Scientist: The site on our target, a YkgJ family cysteine cluster protein from Candidatus Woesearchaeota, mixes greasy side chains with charges and loop backbone. How does a 66-residue minibinder cover the grease without stranding the polar groups?

The target sequence is: MTIAQVAASARRSLGPYCESECRALCCSKGILPIDAKSQPRFGNPGSFIVLDNGCPHLFASKCRIYQNRPSACREYPIWVRGNTVTLSTGCPGVQSGKFYAHERQLLRLGATVLRQ

The starting binder is: GIVRREIRQLKKFLKSRKNSKEFEEALKEVDKLLERSRDSSTSEEEMEKLLSEFLFKYQFEFFHFQ

A model of the two together, with the target as the first chain:
């Protein structure tokens, strides 16, 4: 498996755990970078939107555009840059240790794993 | 331009957060982006590219704030 495949597997393992907590929190706070494909879905806002009042697509704690999320939303809470994999410390799944097995696998593949 | 406006909005957001060392470094880079945006030799296309690189570098910090 590649580093990217291990990261994707880790993201998938969070599905049941994150439905009630961290993915909804991501949609409630911060700045969301908006890629080119996502521009029409957000009213062509440019490079990012501010989520202080919640994401316009967050409804009943679920994302209305889940299958067409911006790339930043697809990667959270784990993203890969070259051989560096960063785990978001703001995600309860990351803090709970659910990724220890994935982290060991990434290290065996030569990745540097960071928590931020 | 439009990109300069976005960079100013980023600066306001970063300054409004609780003080943290992560945001101090980001603020220094945002100020450099603002300086470059005032340089008439820097195109809007180049500024868009620089802003995208900044957002990619700091994207995790933008999802985690109090």
């Amino acid at each position: 498996m590649t580093i990217a495949q291990v990261a994707a597997s880790a993201r998938r393992s969070l599905g049941p755990y994150c439905e009630s907590e961290c993915r909804a929190l991501c949609c409630s706070k911060g700045i969301l970078p908006i890629d080119a494909k996502s521009q029409p879905r957000f009213g062509n806002p440019g490079s990012f939107i501010v989520l202080d009042n919640g994401c316009p697509h967050l409804f009943a704690s679920k994302c209305r555009i889940y299958q067409n999320r911006p790339s930043a939303c697809r990667e959270y809470p784990i993203w890969v840059r070259g051989n560096t994999v960063t785990l978001s410390t703001g995600c309860p799944g990351v803090q709970s240790g659910k990724f220890y097995a994935h982290e060991r696998q990434l290290l065996r593949l030569g990745a540097t794993v960071l928590r931020q | 331009g439009i990109v300069r406006r976005e960079i100013r909005q980023l600066k306001k957001f970063l300054k409004s957060r609780k003080n943290s060392k992560e945001f101090e470094e980001a603020l220094k880079e945002v100020d450099k982006l603002l300086e470059r945006s005032r340089d008439s030799s820097t195109s809007e296309e180049e500024m868009e590219k620089l802003l995208s690189e900044f957002l990619f570098k700091y994207q995790f910090e933008f999802f985690h704030f109090q």

Colleague: Every structure and binding outcome here is a computational prediction, not a measurement. Initially, the binder's first helix lies against the target's Ile31, Ser47 and Phe48, while its third helix reaches the target's Pro33, Tyr76, Trp79 and Arg81.

Scientist: Any binding penalty from the first candidate, L10I/F60P/F63Y/F65A?

Colleague: None; the prediction is a bonus, so all four substitutions stay. Ile10 adds the target's Ile31 to its Phe48 contact, and Tyr63 trades the target's Leu32 for Trp79. Pro60 keeps the target's Trp79 and Thr86 but loses Ile78, and Ala65 only grazes its Lys29. No single substitution can take the credit.

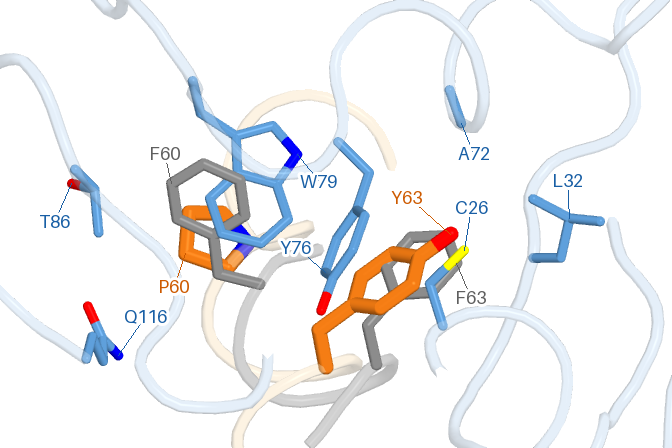
F63Y and F60P near the target's Tyr76, Trp79 and Thr86, with old side chains gray, new ones orange and target residues blue. Here and below, any dashes link polar atoms that lie close in one sampled model; some don't hold up in repeat predictions, and the text doesn't count them.

Scientist: How do you rate E6V/Q9L/I10M/F56W on that background?

Colleague: Very harmful, most likely: no reliable complex is predicted. Valine cannot make Glu6's side-chain hydrogen bonds to the target's Ser47, but the other changes also alter residues touching its Ile31, Phe48 and Arg81, so the cause is uncertain.

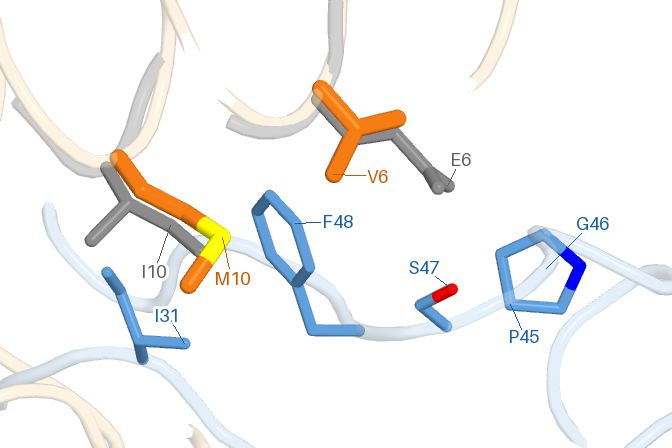
E6V and I10M laid onto the earlier pose, near the target's Ile31, Ser47 and Phe48.

Scientist: Would Q59S/E61Q/Y63L/A65G be a step backward?

Colleague: Yes, predicted binding worsens. Ser59 gains a hydrogen bond to the target's Arg81 but leaves its Ala72 and Trp79, and Gln61 loses the bond to its Gln116. Leu63 abandons the target's Cys26, Tyr76 and Trp79 for Leu32 and Ala72, while Gly65 stays peripheral. Uncovering those aromatic rings may contribute.

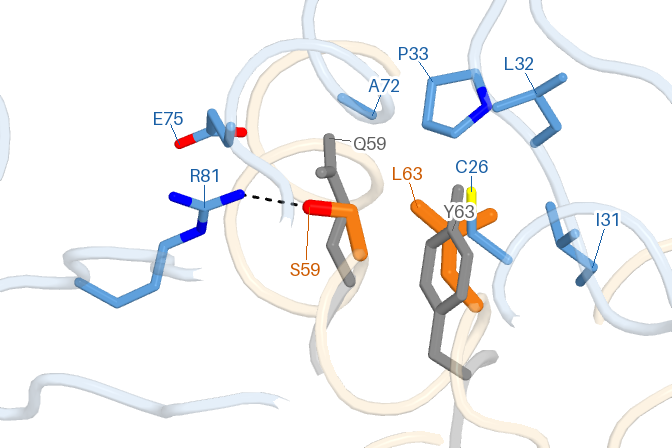
Y63L and Q59S near the target's Leu32, Pro33, Ala72 and Arg81.

Scientist: Does E22R carry a penalty?

Colleague: Yes, a large predicted one, with no dependable bound arrangement. Glu22, in the binder's second helix, has no steady target contact, so the contacts don't explain this charge reversal's effect.

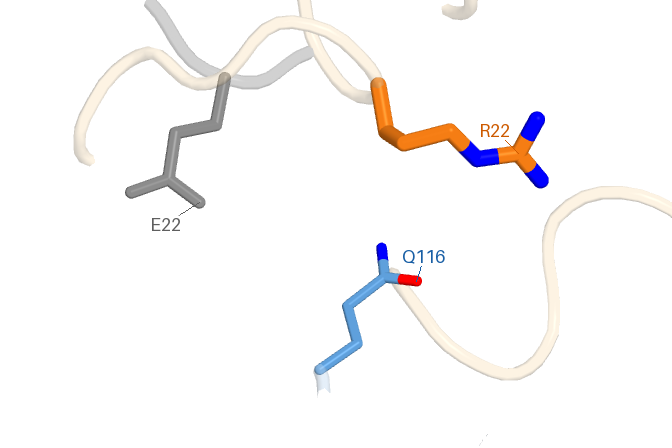
E22R laid onto the earlier pose, with the target's Gln116.

Scientist: What is your rating of F56G/Q59W?

Colleague: Very harmful, by prediction; the binder finds no convincing placement. Glycine removes the ring lying against the target's Arg81 and may loosen the helix. Tryptophan may crowd Gln59's place by the target's Pro33, Ala72 and Trp79. Either could be responsible.

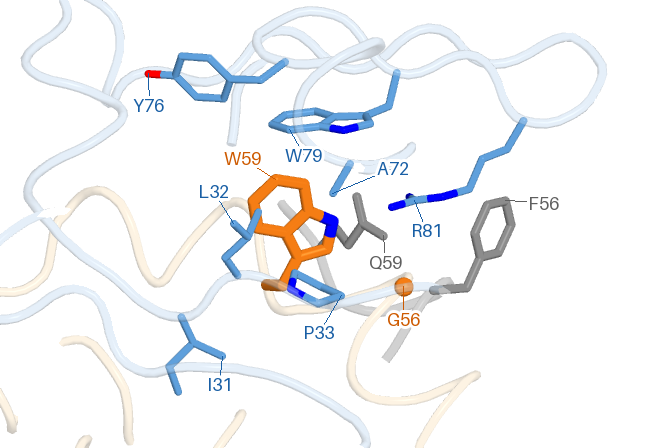
Q59W and F56G laid out near the target's Pro33, Trp79 and Arg81.

Scientist: Is F13Y/Y63R a step backward?

Colleague: No, a predicted step forward, and both carry on. Tyr13 retains phenylalanine's contacts with the target's Gly30 and Ile31, reaches its Val50, and hydrogen-bonds to its Asp52 and Gly30 backbone. Arg63 still lies against the target's Tyr76 and Trp79 and now bonds to its Cys26 backbone. Each combines surface coverage with a polar tip, though their shares of the gain are unknown.

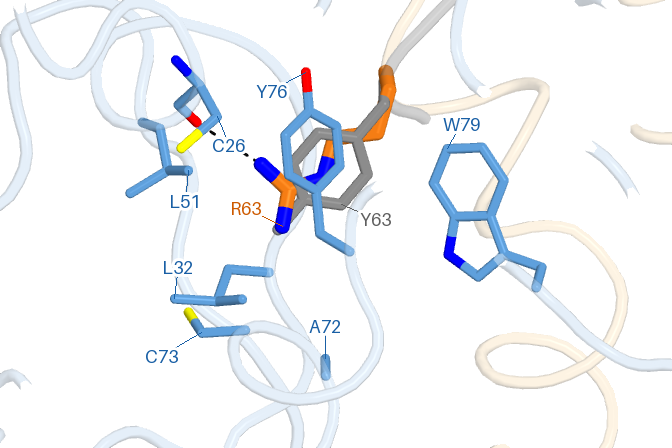
Y63R near the target's Cys26, Tyr76 and Trp79.

Scientist: Any cost to E6D/L55G/F56P/Q59L?

Colleague: Yes, a heavy predicted cost, and no trustworthy complex. Aspartate shortens Glu6's reach toward the target's Ser47, and leucine cannot make Gln59's side-chain bond to its Ile31 backbone. Adjacent glycine and proline could also break the third helix where it meets the target's Pro33 and Arg81.

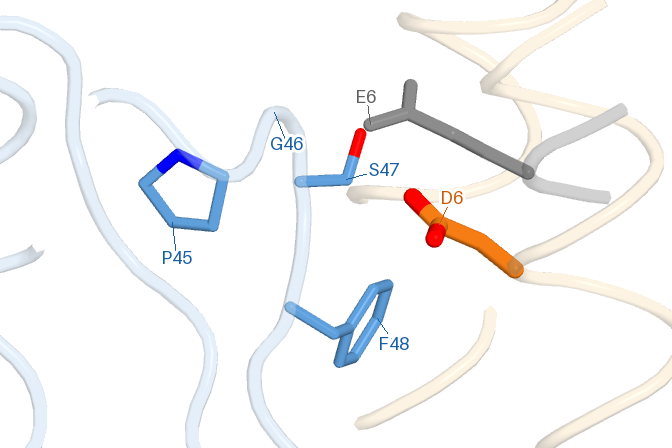
E6D near the target's Ser47 and Phe48.

Scientist: How would you rate F62L?

Colleague: Beneficial, most likely, and it joins the best design so far. Leu62 still touches the target's Ile31, and the two now share a backbone hydrogen bond, although binder Leu55 loses the target's Phe48. The smaller side chain may let the backbones approach more easily.

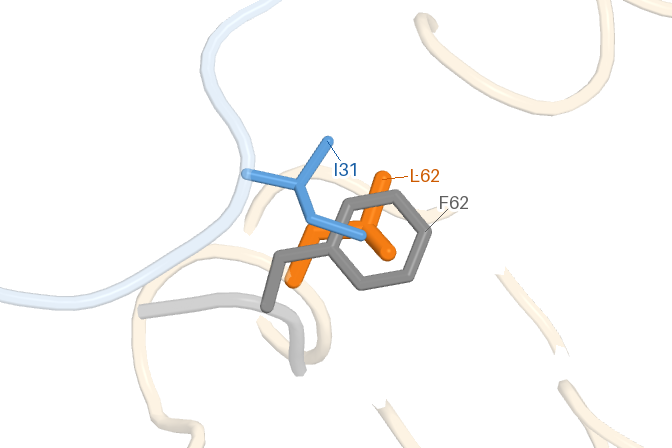
F62L beside the target's Ile31.

Scientist: Would Q59Y set the binder back?

Colleague: Yes, predicted binding worsens sharply. Tyr59 adds the target's Leu32 and Ala72 to Pro33 and Trp79. However, binder Phe56 stops resting against the target's Arg81, and Pro60 and Glu61 lose its Gln116. The ring seems to gain contacts by displacing its neighbours.

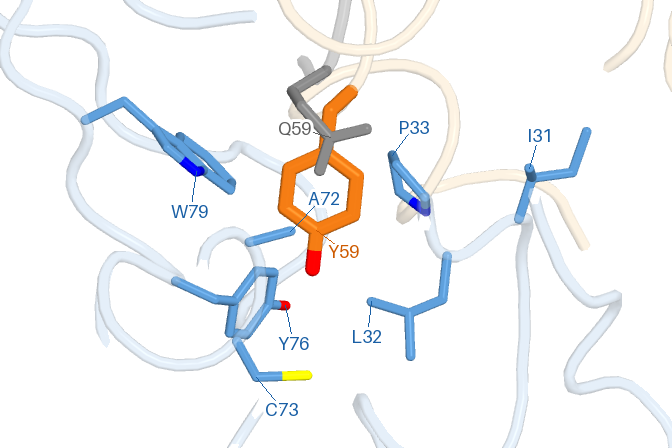
Q59Y among the target's Leu32, Pro33, Ala72 and Trp79.

Scientist: Any penalty from L51G?

Colleague: None predicted, and no bonus either, so Leu51 stays. Both position 51 and binder Leu55 lose touch with the target's Ser47, suggesting those contacts contribute little.

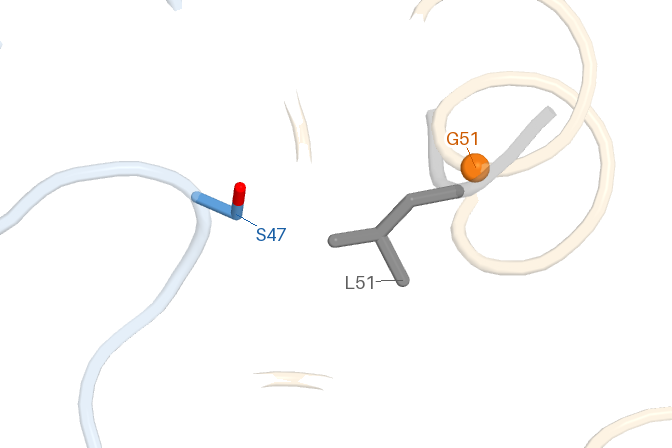
L51G beside the target's Ser47.

Scientist: Rate E6A/E61D for me.

Colleague: Harmful, most likely. Ala6 loses the hydrogen bonds to the target's Ser47 and only brushes its Phe48. Asp61 preserves the bond to the target's Gln116, so suspicion falls on position 6.

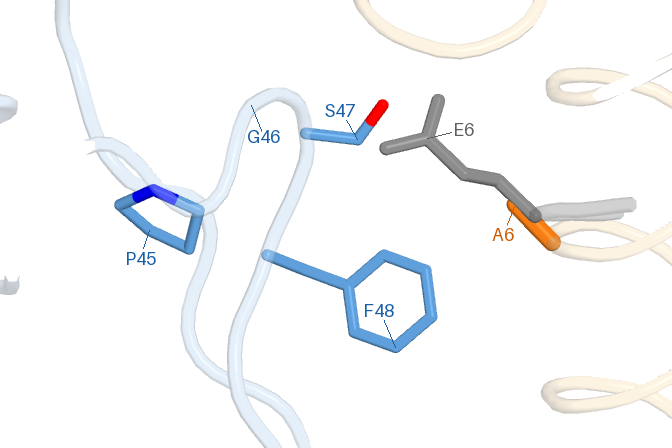
E6A near the target's Ser47 and Phe48.

Scientist: Would R63K be a step backward?

Colleague: No, more like standing still in the predictions, so Arg63 remains. Lysine also lies against the target's Tyr76 and Trp79 and bonds to its Cys26 backbone, adding its Lys29 backbone. Either long, positive side chain seems suited to crossing aromatic rings toward backbone oxygens.

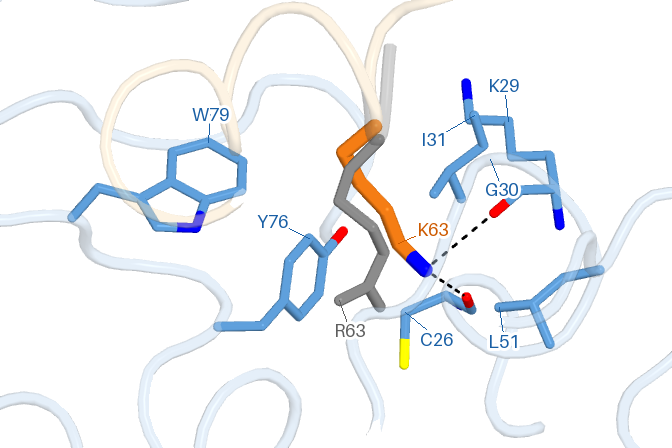
R63K near the target's Cys26, Lys29, Tyr76 and Trp79.

Scientist: Is there a price for L55Y/A65E?

Colleague: Yes, a steep predicted one; no credible docked structure emerges. Tyrosine may be too bulky for Leu55's place against the target's Pro33 and Ser47. Ala65 hardly meets the target's Lys29, but the new charge there cannot be ruled out as a cause.

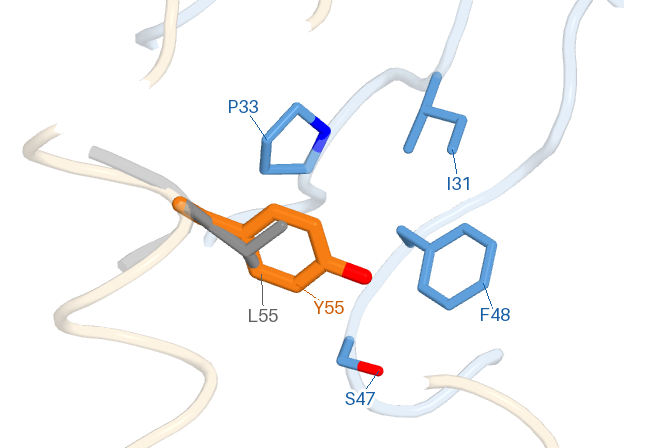
L55Y near the target's Pro33, Ser47 and Phe48.

Scientist: Your rating for Q59M?

Colleague: Harmful, most likely. Met59 keeps the target's Pro33 and Trp79 and adds its Ala72, so lost contacts don't explain it. Perhaps this spot prefers glutamine's polar amide to either a greasy chain or a bulky ring.

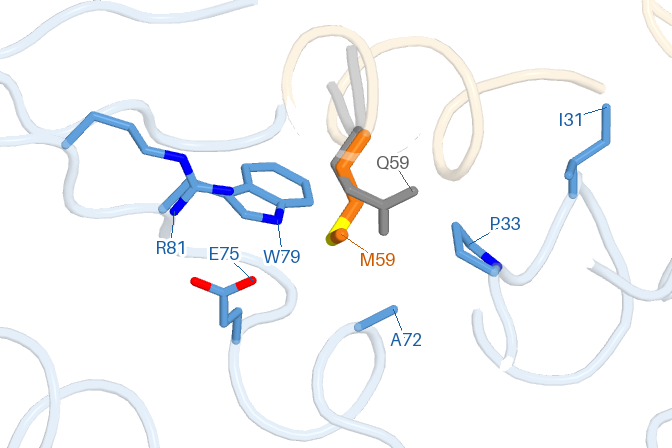
Q59M near the target's Pro33, Ala72 and Trp79.

Scientist: Does Y13F/Y58H/Q59T/R63L move us backward?

Colleague: Yes, modelled binding worsens. Phe13 loses the hydrogen bonds to the target's Gly30 and Asp52, and binder Arg17 loses its salt bridge to Asp52. Leu63 gives up the target's Cys26, Tyr76 and Trp79, and Thr59 trades its Pro33 for Ala72. Position 58 has no steady contact either way. The blame cannot be divided.

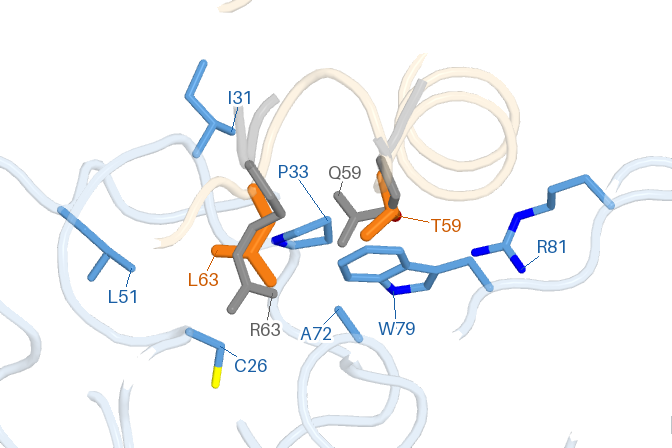
R63L and Q59T near the target's Cys26, Pro33, Ala72 and Trp79.

Scientist: Any binding penalty from Q66K?

Colleague: None expected, and no bonus, so Gln66 stays. The binder's terminal residue goes from skimming the target's Lys29 to bonding with it through its own backbone, which apparently adds little at a chain end.

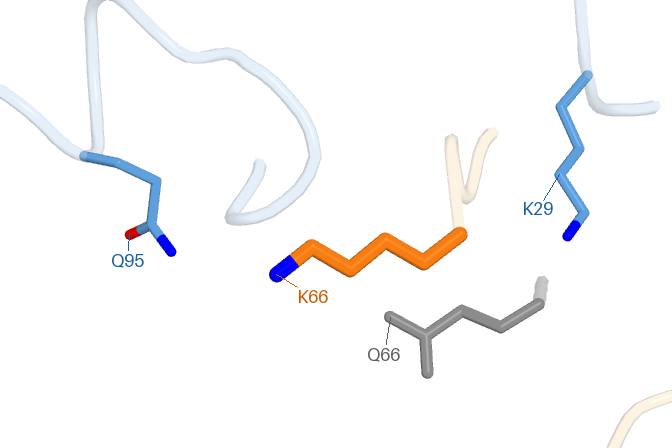
Q66K with the old binder laid onto the new pose, near the target's Lys29 and Gln95.

Scientist: How does L51D/L62W rate?

Colleague: Very harmful, most likely, with no reliable complex predicted. Position 51 tolerates glycine, but aspartate introduces a charge by the target's Ser47. Tryptophan may obstruct Leu62's backbone bond to the target's Ile31, consistent with leucine outperforming phenylalanine. Neither substitution is isolated here.

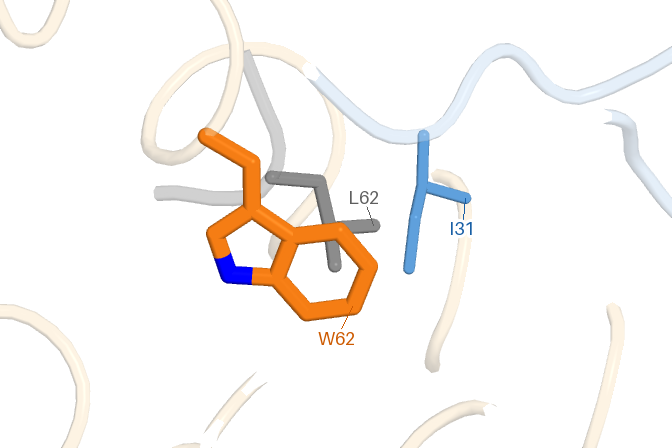
L62W laid onto the earlier pose, beside the target's Ile31.

Scientist: Would E61D alone be a step backward?

Colleague: No, a predicted step forward, and it is kept. Asp61 holds the hydrogen bond to the target's Gln116 on a shorter side chain. Binder Pro60 loses Gln116, while Gln59 gains contact with the target's Ala72 and a hydrogen bond to its Trp79, perhaps through a small shift. This also points to Ala6 as the liability in E6A/E61D.

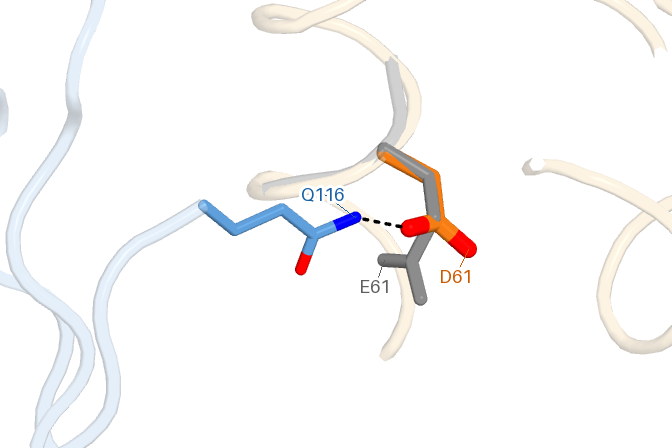
E61D beside the target's Gln116.

Scientist: Which design is best overall?

Colleague: That last candidate, carrying L10I/F13Y/F60P/E61D/F62L/F63R/F65A. It is predicted to bind far better than the start, with a confidently modelled interface.

Its sequence is: GIVRREIRQIKKYLKSRKNSKEFEEALKEVDKLLERSRDSSTSEEEMEKLLSEFLFKYQPDLRHAQ

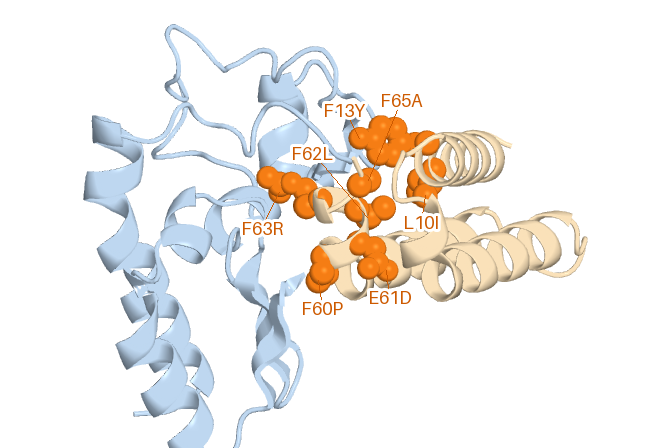
The final complex, with the target pale blue, the binder pale orange and side chains that differ from the start as orange spheres.

Scientist: So what does this target want from a binder?

Colleague: The predictions favor greasy contacts accompanied by well-placed hydrogen bonds. On the first helix, that means Glu6 bonding to the target's Ser47, Ile10 covering its Ile31 and Phe48, and Tyr13 reaching its Gly30 and Asp52, with binder Arg17 nearby.

On the third helix, they favor Gln59 at the target's Pro33 and Trp79, a short acid at 61 for its Gln116, leucine at 62 for its Ile31, and arginine or lysine at 63 across its Tyr76 and Trp79. Binder Leu55, Phe56 and Pro60 complete the surface, though none is tested alone, while positions 51 and 66 show some latitude.

They disfavor tyrosine or methionine at 59, aromatic bulk at 62, alanine at 6 and arginine at 22. Leucine at 63 and glycine or proline at 56 are suspect, but appear only alongside other substitutions. Extra contacts alone do not ensure better predicted binding.